# Changing a nanobody against an SDR family oxidoreductase

The target was an SDR family oxidoreductase from uncultured Rubinisphaera sp.

Target sequence: GQTSFEDWQNVINVNLNSCFHVLKASLKPMQKSGGAIVFVSSVAAEIGMSNHEAIAAAKAGVVGLARSAAASYSNRNIRVNCVAPGFTVTEMTRQIWENDQSRQISESMNPLGTLGEPQYISSCISWLLNEENKWVNGQVISVDGGMSTVLPKPKARVSL

Starting nanobody, numbered sequentially along the chain: QVQLVESGGGLVQPGGSLRLSCAASGSIYNIAAFGWYRQAPGEQRESVASMTRNGFIYYADSVKGRFTISRDNAKNTVALQMNSLKPEDTAVYYCHAIAQELFVFGQYWGQGTQVTVSS

Predicted structure:
């Protein structure tokens, strides 16, 4: 709701348009041997979060892009799937997890009471790309501790 | 875009050695993992060895102790040193890469190089 038009446009360019450009670039290298693609969406595309309109729109668009690409390129042995991570401790989220109050709020929103780690996300991506899992196509897998899909009773916070 | 080019295949006697190499072109900054697969006639393609950017290494049980995977991040290459080769190692060996560009991960294959171990 407080995003300028320029900020909106930048979020769309970085998060959605970039995925389209990379998809286009990947098709020729995969032409003969096929391949697999995983797009990274976000929990923000899956459940409504205040003040996330631009990123939610972009990442929901990524889900749509992934599903359509999976359909369009299945006859070329190209699988396309999508991962939707929850809040994950990264350099990009440093200002959130470094602040005690922001960190505790983020943890309390998660059914498992924790923040994500990059290896949780990379493990799922690796699984989706693994040749042994070649029957998995067109899927959107939320790796978010249940944030987008389950609602347990609130947990007590460690620091009150 | 990522393109993978294998080299180093050929004919070798049992007990011999070969070194396979694979070079990736295109976006070299974000190859998260390199690997090698092989396919013998009439068989399914199977994973032989892989190595992540973080240094995690996998080997198939059939090649442990005989094969060594290595990568050179500066040259964006991966190699497979194959020692104590057996007739059962005869196959087409494929280079495999997982590359990342921003929010997209892609799996790519080379065209393959033949390794023949004659008994």
């Amino acid at each position: 709701g407080q995003t300028s038009f320029e900020d909106w446009q930048n979020v769309i360019n970085v998060n959605l348009n970039s995925c389209f450009h990379v998809l286009k670039a990947s098709l020729k290298p995969m032409q003969k041997s096929g391949g697999a693609i995983v797009f990274v969406s976000s929990v923000a595309a899956e459940i409504g979060m205040s003040n996330h309109e631009a990123i939610a729109a972009a990442k929901a668009g990524v889900v749509g892009l992934a599903r359509s690409a999976a359909a369009s390129y299945s006859n070329r042995n190209i699988r396309v799937n999508c991962v939707a991570p929850g809040f994950t401790v990264t350099e990009m989220t440093r200002q959130i997890w470094e602040n005690d109050q922001s960190r505790q709020i983020s943890e309390s929103m998660n059914p498992l009471g924790t923040l994500g780690e990059p290896q949780y996300i990379s493990s799922c991506i690796s699984w989706l790309l693994n040749e042994e899992n070649k029957w998995v196509n067109g899927q959107v897998i939320s790796v978010d501790g249940g944030m987008s899909t389950v609602l347990p009773k609130p947990k007590a916070r460690v620091s009150l | 875009q990522v393109q993978l080019v294998e080299s180093g295949g050929g004919l070798v006697q049992p007990g011999g050695s070969l070194r396979l190499s694979c070079a990736a072109s295109g976006s070299i900054y974000n190859i998260a993992a390199f690997g090698w697969y092989r396919q013998a006639p009439g068989e399914q393609r199977e994973s032989v060895a892989s190595m992540t950017r973080n240094g995690f290494i996998y080997y198939a049980d059939s090649v442990k102790g005989r094969f060594t995977i290595s990568r050179d991040n500066a040259k964006n290459t991966v190699a497979l040193q194959m020692n104590s080769l057996k007739p059962e190692d005869t196959a087409v060996y494929y280079c495999h890469a997982i590359a990342q560009e921003l929010f997209v991960f892609g799996q790519y294959w080379g065209q393959g190089t033949q390794v023949t171990v004659s008994s």

All structures and outcomes here came from computational prediction, and none was measured.

## F103P+F105L+G106N

The F103P+F105L+G106N mutant was predicted to lose much affinity for the target, and the starting design remained the incumbent. In its CDR3, F103 lay against target V14, N15 and V40, and F105 against target V40 and I125. Their backbones hydrogen-bonded to target V40 and V38 respectively, like one strand pairing with another. The mutant had no reliable pose. Proline lacks an amide hydrogen and may have disrupted the pairing, though the three changes cannot be separated.

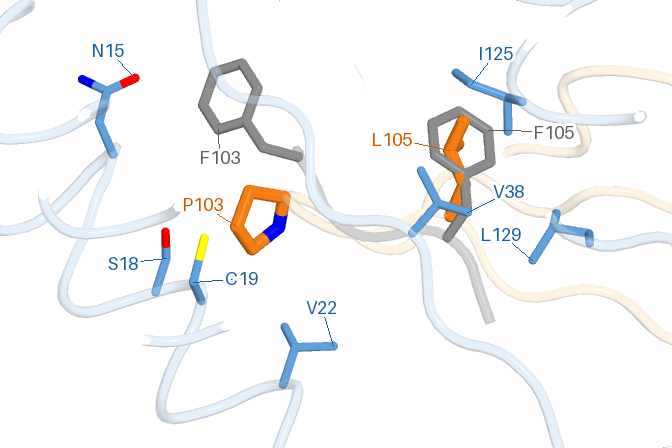
F103P and F105L near target N15, C19, V38 and I125, with old side chains gray, new ones orange and target residues blue. Each close-up shows one of several predicted models, with close polar atoms joined by dashes; the discussion ignores those that don't recur across predictions.

## V104I+F105L+Y108D

For V104I+F105L+Y108D, predicted affinity was far lower than the incumbent's. Binder V104 had nestled against target C19, V22 and F39, while binder Y108 covered target S26, P29 and M30. The mutant could not be placed with confidence. Losing two aromatic rings and bringing a charge to a largely nonpolar patch could both have hurt.

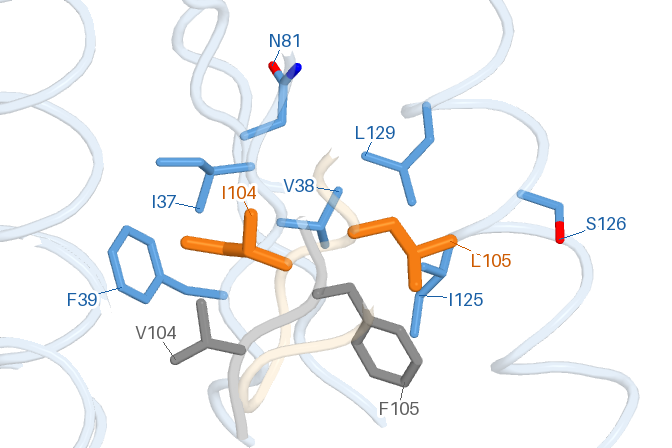
F105L and V104I, overlaid on the earlier pose, near target V38, F39 and I125.

## I98V+L102I

With I98V+L102I on the binder, computed affinity fell sharply relative to the incumbent. Binder I98 had rested on target L129, and binder L102 only grazed target S18. Valine is one carbon shorter than isoleucine, and isoleucine branches closer to the backbone than leucine. Even these mild changes left no dependable pose, which the old contacts do little to explain.

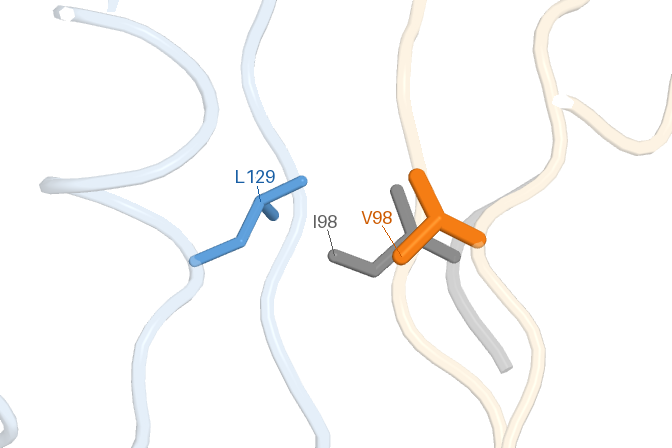
I98V beside target L129.

## L102N+G106Q

Modelled binding after L102N+G106Q was far worse than the incumbent's, and the pose became uncertain. Binder G106 had lightly brushed target M30, A36 and I37. A glycine with few contacts may still have little room, so glutamine could have crowded the site. The polar asparagine at binder position 102 may also have contributed.

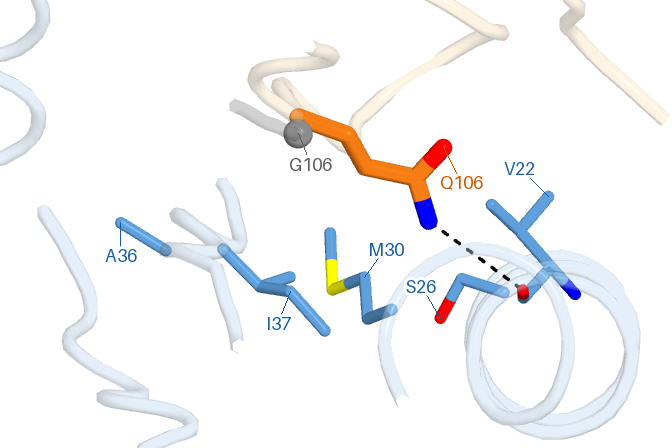
G106Q near target S26, M30, A36 and I37.

## F103V+F105T+Y108W

The F103V+F105T+Y108W mutant was expected to lose a great deal of affinity. Both phenylalanines around target V40 became small branched residues, while the ring over target P29 and M30 grew. No convincing complex emerged. Valine and threonine usually suit strands, so altered side-chain packing seems a likelier cause than backbone preference.

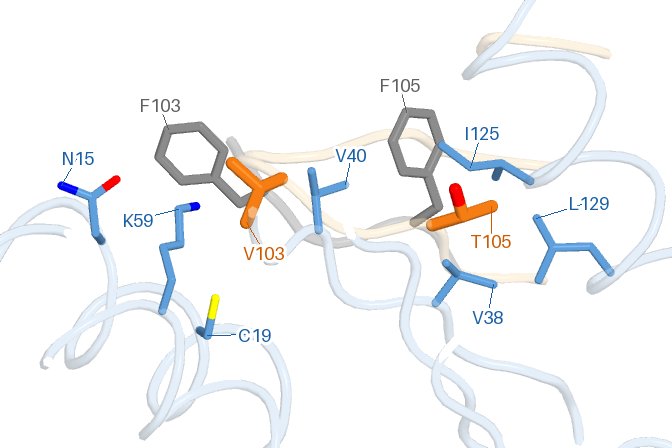
F103V and F105T, superposed on the earlier pose, near target N15, V40, K59 and I125.

## I98T+F103Y+F105I

For I98T+F103Y+F105I, computed affinity was much lower than the incumbent's. The changes put a polar group where the binder had met target L129, added a hydroxyl to the ring beside target N15, and removed the ring against target I125. Any of them could have weakened packing, and without a trustworthy pose none could be singled out.

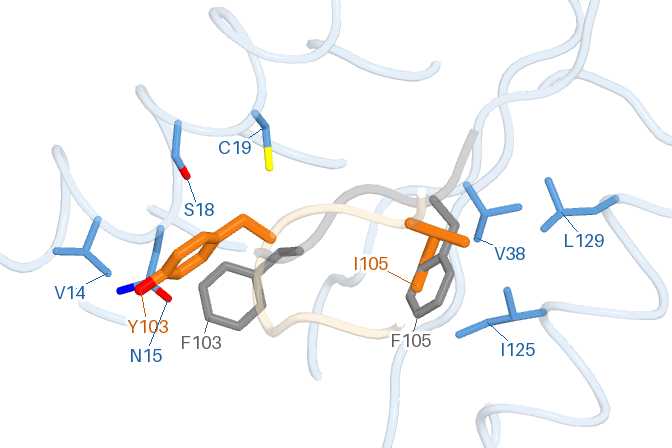
F103Y and F105I near target V14, N15, V38 and I125.

## I98F+E101D+F103R

With I98F+E101D+F103R, predicted affinity decreased steeply, and no firm pose was found. Binder I98 grew bulkier at its contact with target L129, and binder E101, which had leaned on target V22, was shortened. Arginine at 103 also brought a long, positive side chain to a site near target K59, where repulsion was plausible.

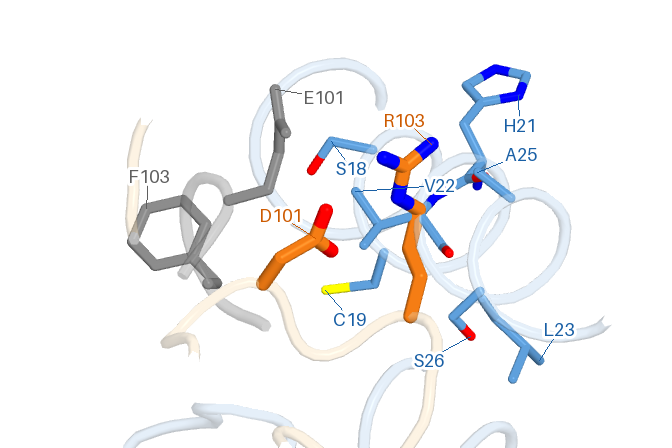
F103R and E101D, laid onto the earlier pose, near target S18, C19 and V22.

## L102Y+F105L+Y108I

Predicted binding after L102Y+F105L+Y108I was much poorer than the incumbent's, with no settled placement. The binder gained a ring at its marginal contact with target S18 but lost those against target I125 and P29. Leucine and isoleucine are hydrophobic, yet they may not replace the broad, flat surface of an aromatic side chain.

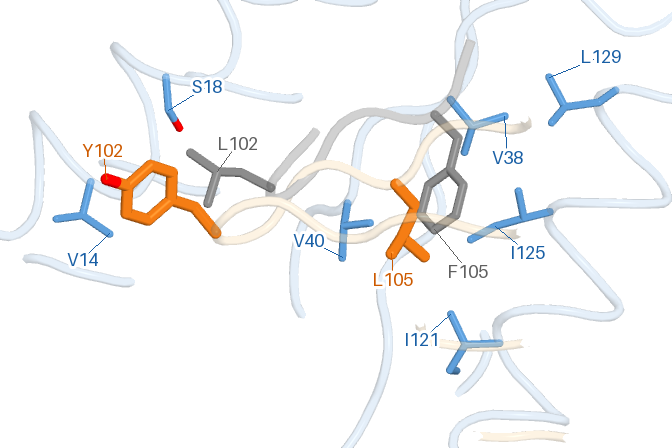
F105L and L102Y near target S18, V38, V40 and I125.

## V104L+F105L+G106M

The V104L+F105L+G106M mutant was predicted to lose substantial affinity and had no credible pose. All three changes lay in the binder stretch running along target residues 36 to 40. Leucine at 104 needed more space among target C19, V22 and F39, as did methionine at 106 beside target M30. Crowding was possible, but so was a cost from losing the F105 ring.

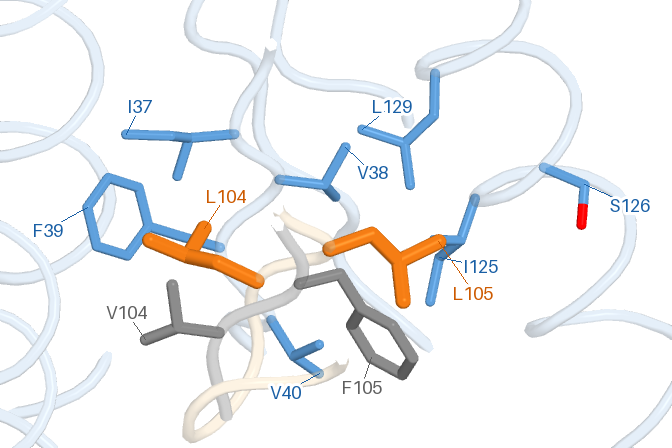
F105L and V104L, overlaid on the earlier pose, near target V38, F39, V40 and I125.

## I98F+V104F+Y108F

For I98F+V104F+Y108F, modelled affinity was far below the incumbent's. Rings replaced the compact binder side chains that had met target L129 and F39, and binder Y108 lost its hydroxyl. The binder no longer docked reliably, perhaps because these hydrophobic sites demanded a particular size and shape.

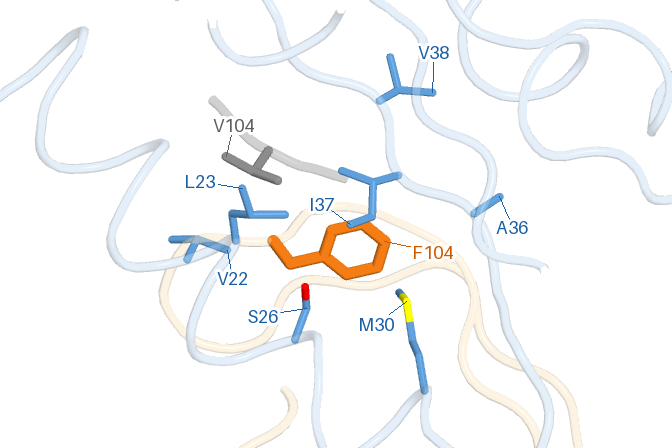
V104F, superposed on the earlier pose, near target V22, L23, S26 and I37.

## I98Y+F103N+V104E

With I98Y+F103N+V104E on the binder, expected affinity dropped heavily and the pose was unresolved. Position 98 grew at the target L129 contact, and position 103 traded its ring for a small amide. Glutamate at 104 was a natural suspect, since burying a charge among target C19, V22 and F39 would cost it water without supplying a partner.

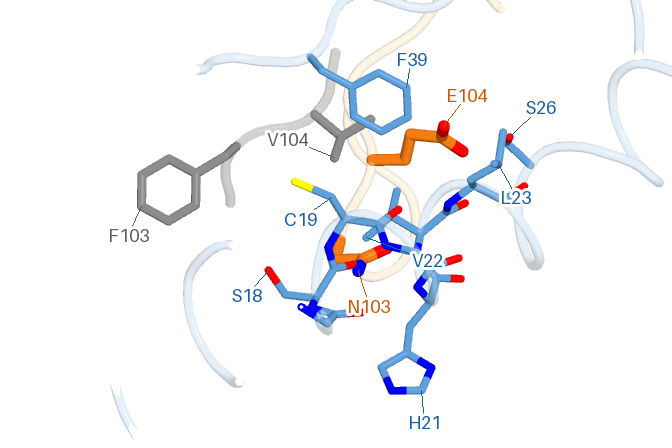
F103N and V104E, laid onto the earlier pose, near target S18, C19, V22 and F39.

## G106E+Q107K

Computed binding after G106E+Q107K was far weaker than the incumbent's. Binder Q107 had touched target A36 and formed a backbone hydrogen bond with it. The mutant set two long, charged side chains at this end of the strand pairing and yielded no reliable complex. Glutamate may have been especially hard to fit into the glycine's place.

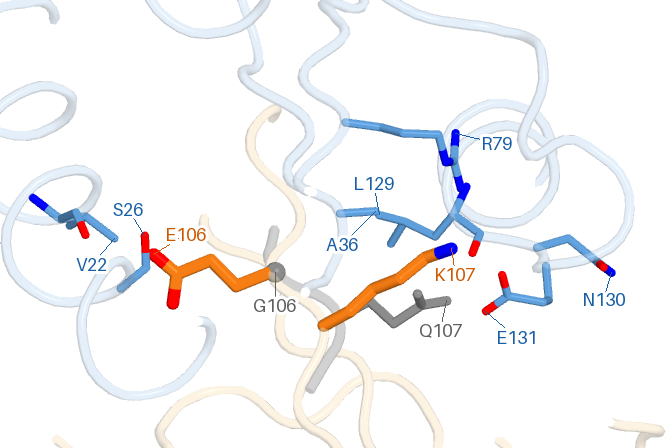
Q107K and G106E, overlaid on the earlier pose, near target S26, A36, L129 and E131.

## F56R+F103D+Q107L

The F56R+F103D+Q107L mutant was predicted to gain greatly in affinity, and it became the incumbent with all three changes. Binder D103 gave up the phenylalanine's contacts with target V14 and N15, kept the packing and backbone bond at target V40, and formed a salt bridge with target K59. Binder L107 retained both interactions with target A36 and also reached target L129. Binder position 56, in CDR2, had no consistent target contact before or after.

The gain plausibly came from a short acid meeting a lysine and a leucine meeting a nonpolar patch, though their shares are unknown. None of the earlier replacements at 103 had offered a negative charge.

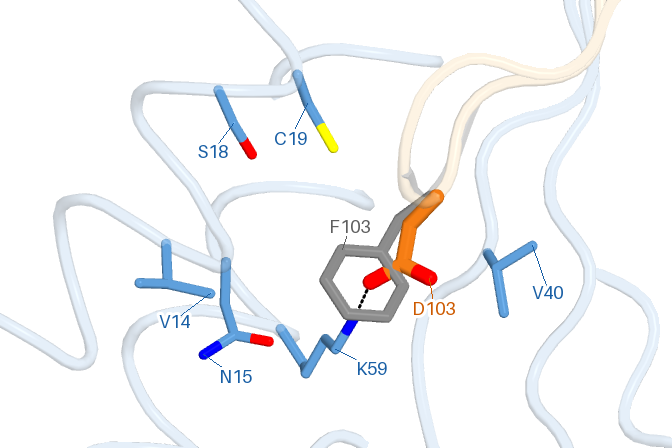
F103D near target N15, C19, V40 and K59.

## F105L+G106R+L107I

For F105L+G106R+L107I, predicted affinity was far lower than that of the new incumbent. The changes removed the ring against target V40 and I125, put arginine in the glycine's place, and reshaped the side chain touching target A36 and L129. Although binder D103 remained, no secure pose was obtained. Like the earlier F105L mutants, this one carried other changes that might have been responsible.

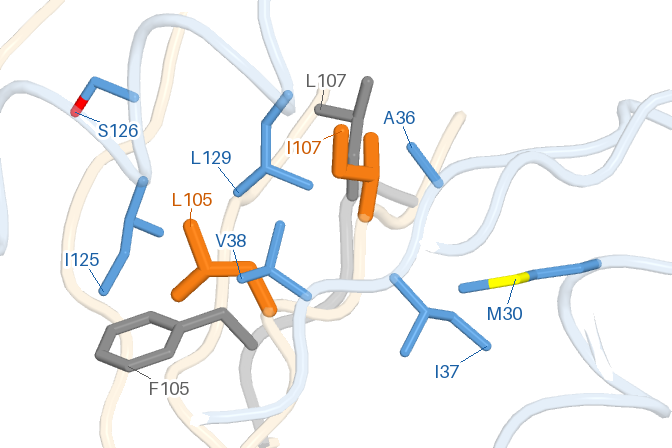
F105L and L107I, superposed on the earlier pose, near target A36, V38, I125 and L129.

## E101D+L107V

With E101D+L107V, computed affinity decreased greatly relative to the incumbent. Here the pose survived: binder D101 still met target V22, and binder V107 still touched target A36 and L129 and kept its backbone bond. The unchanged partners do not explain the loss, although both side chains were a carbon shorter and may have packed less closely.

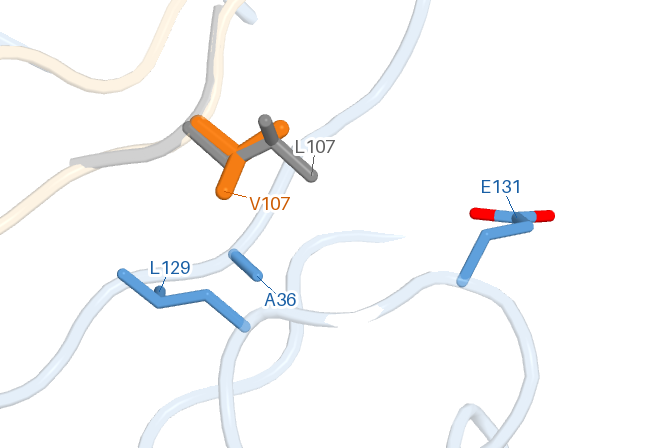
L107V near target A36, L129 and E131.

## L102Q+D103M+L107R

Modelled binding after L102Q+D103M+L107R was much worse than the incumbent's, with no dependable pose. Methionine at 103 could not form the salt bridge to target K59, and arginine at 107 put a charge where leucine had met target L129. Both suspected sources of the earlier gain were thus removed, alongside a polar change near target S18.

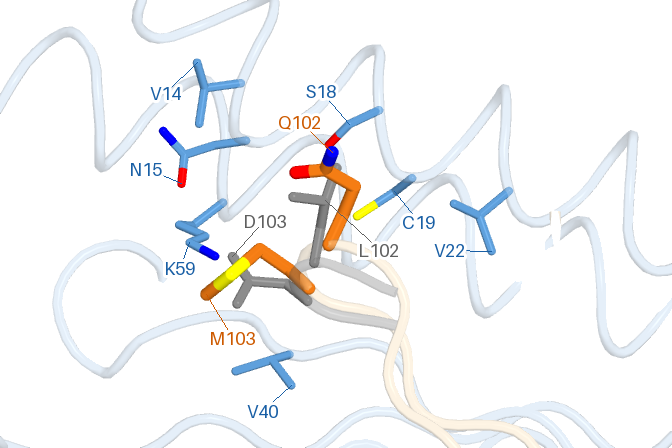
D103M and L102Q near target N15, S18, V40 and K59.

## A33E+F105Y+G106A

The A33E+F105Y+G106A mutant was predicted to gain affinity and replaced the incumbent. Binder Y105 preserved the backbone bond to target V38 and the packing on target V40 and I125. Binder A106, like the glycine, only skimmed target M30, A36 and I37, and position 33 in the binder's CDR1 still made no lasting contact.

These contacts do not account for the gain. They do suggest that position 105 accepted another aromatic ring and that 106 had room for a methyl group.

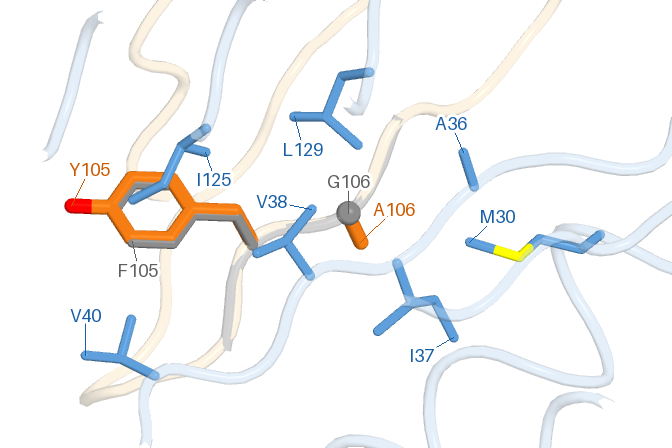
F105Y and G106A near target M30, A36, V38, V40 and I125.

## A32I+A99T

For A32I+A99T, predicted affinity was higher than the incumbent's, and both changes were kept. Neither binder position, 32 in CDR1 or 99 in CDR3, touched the target consistently before or after. The branched side chains may have steadied the binder's loops, but the contacts offer no explanation.

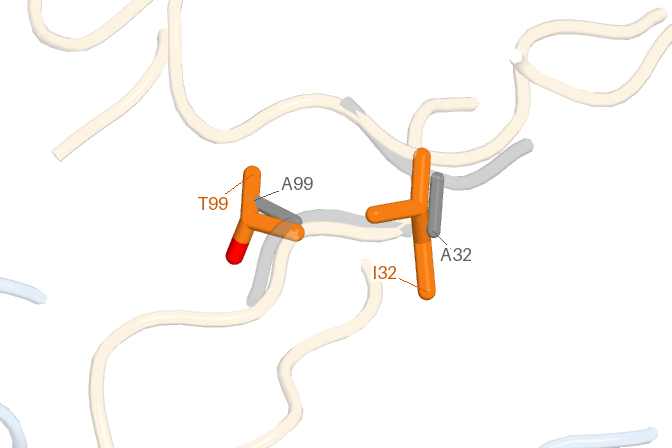
A32I and A99T, with no target residue close enough to be drawn.

## What the target wants from a binder

The best design overall carried A32I+A33E+F56R+A99T+F103D+F105Y+G106A+Q107L. It had a confidently modelled interface and was predicted to bind far better than the start.

Final sequence: QVQLVESGGGLVQPGGSLRLSCAASGSIYNIIEFGWYRQAPGEQRESVASMTRNGRIYYADSVKGRFTISRDNAKNTVALQMNSLKPEDTAVYYCHAITQELDVYALYWGQGTQVTVSS

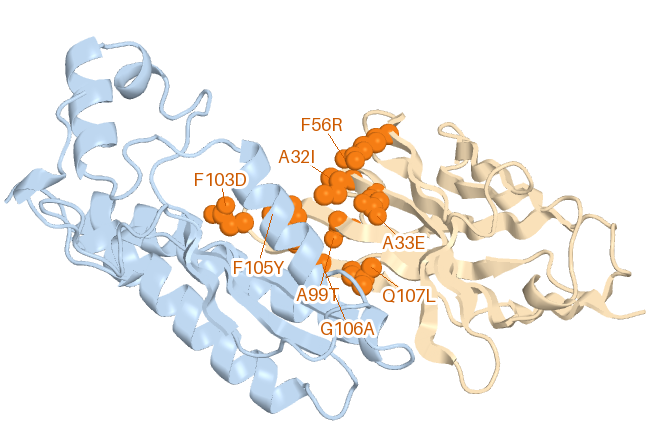
The final complex, with the target pale blue, the binder pale orange and side chains that differ from the start as orange spheres.

The predictions favored a CDR3 running along a target strand, with backbone hydrogen bonds from binder positions 103, 105 and 107 to target V40, V38 and A36. Along it, they favored aspartate at 103 for target K59, valine at 104 for target C19, V22 and F39, and an aromatic ring at 105 for target V40 and I125. Glycine or alanine suited 106. Leucine suited 107, although in the final model it packed only against target A36.

Around this core, the favored designs kept binder I98 on target L129, binder E101 on target V22, and binder Y108 over target S26, P29 and M30. In the final model the framework helped too, with binder Q1 meeting target A25, and binder Y37 and W109 meeting target E131.

The predictions disfavored mutants with larger or charged residues at 104, no ring at 105, anything bigger than alanine at 106, shorter side chains at 101 and 107, or no acid at 103 once the salt bridge had formed. Because every mutant combined changes, each of these preferences remains an inference.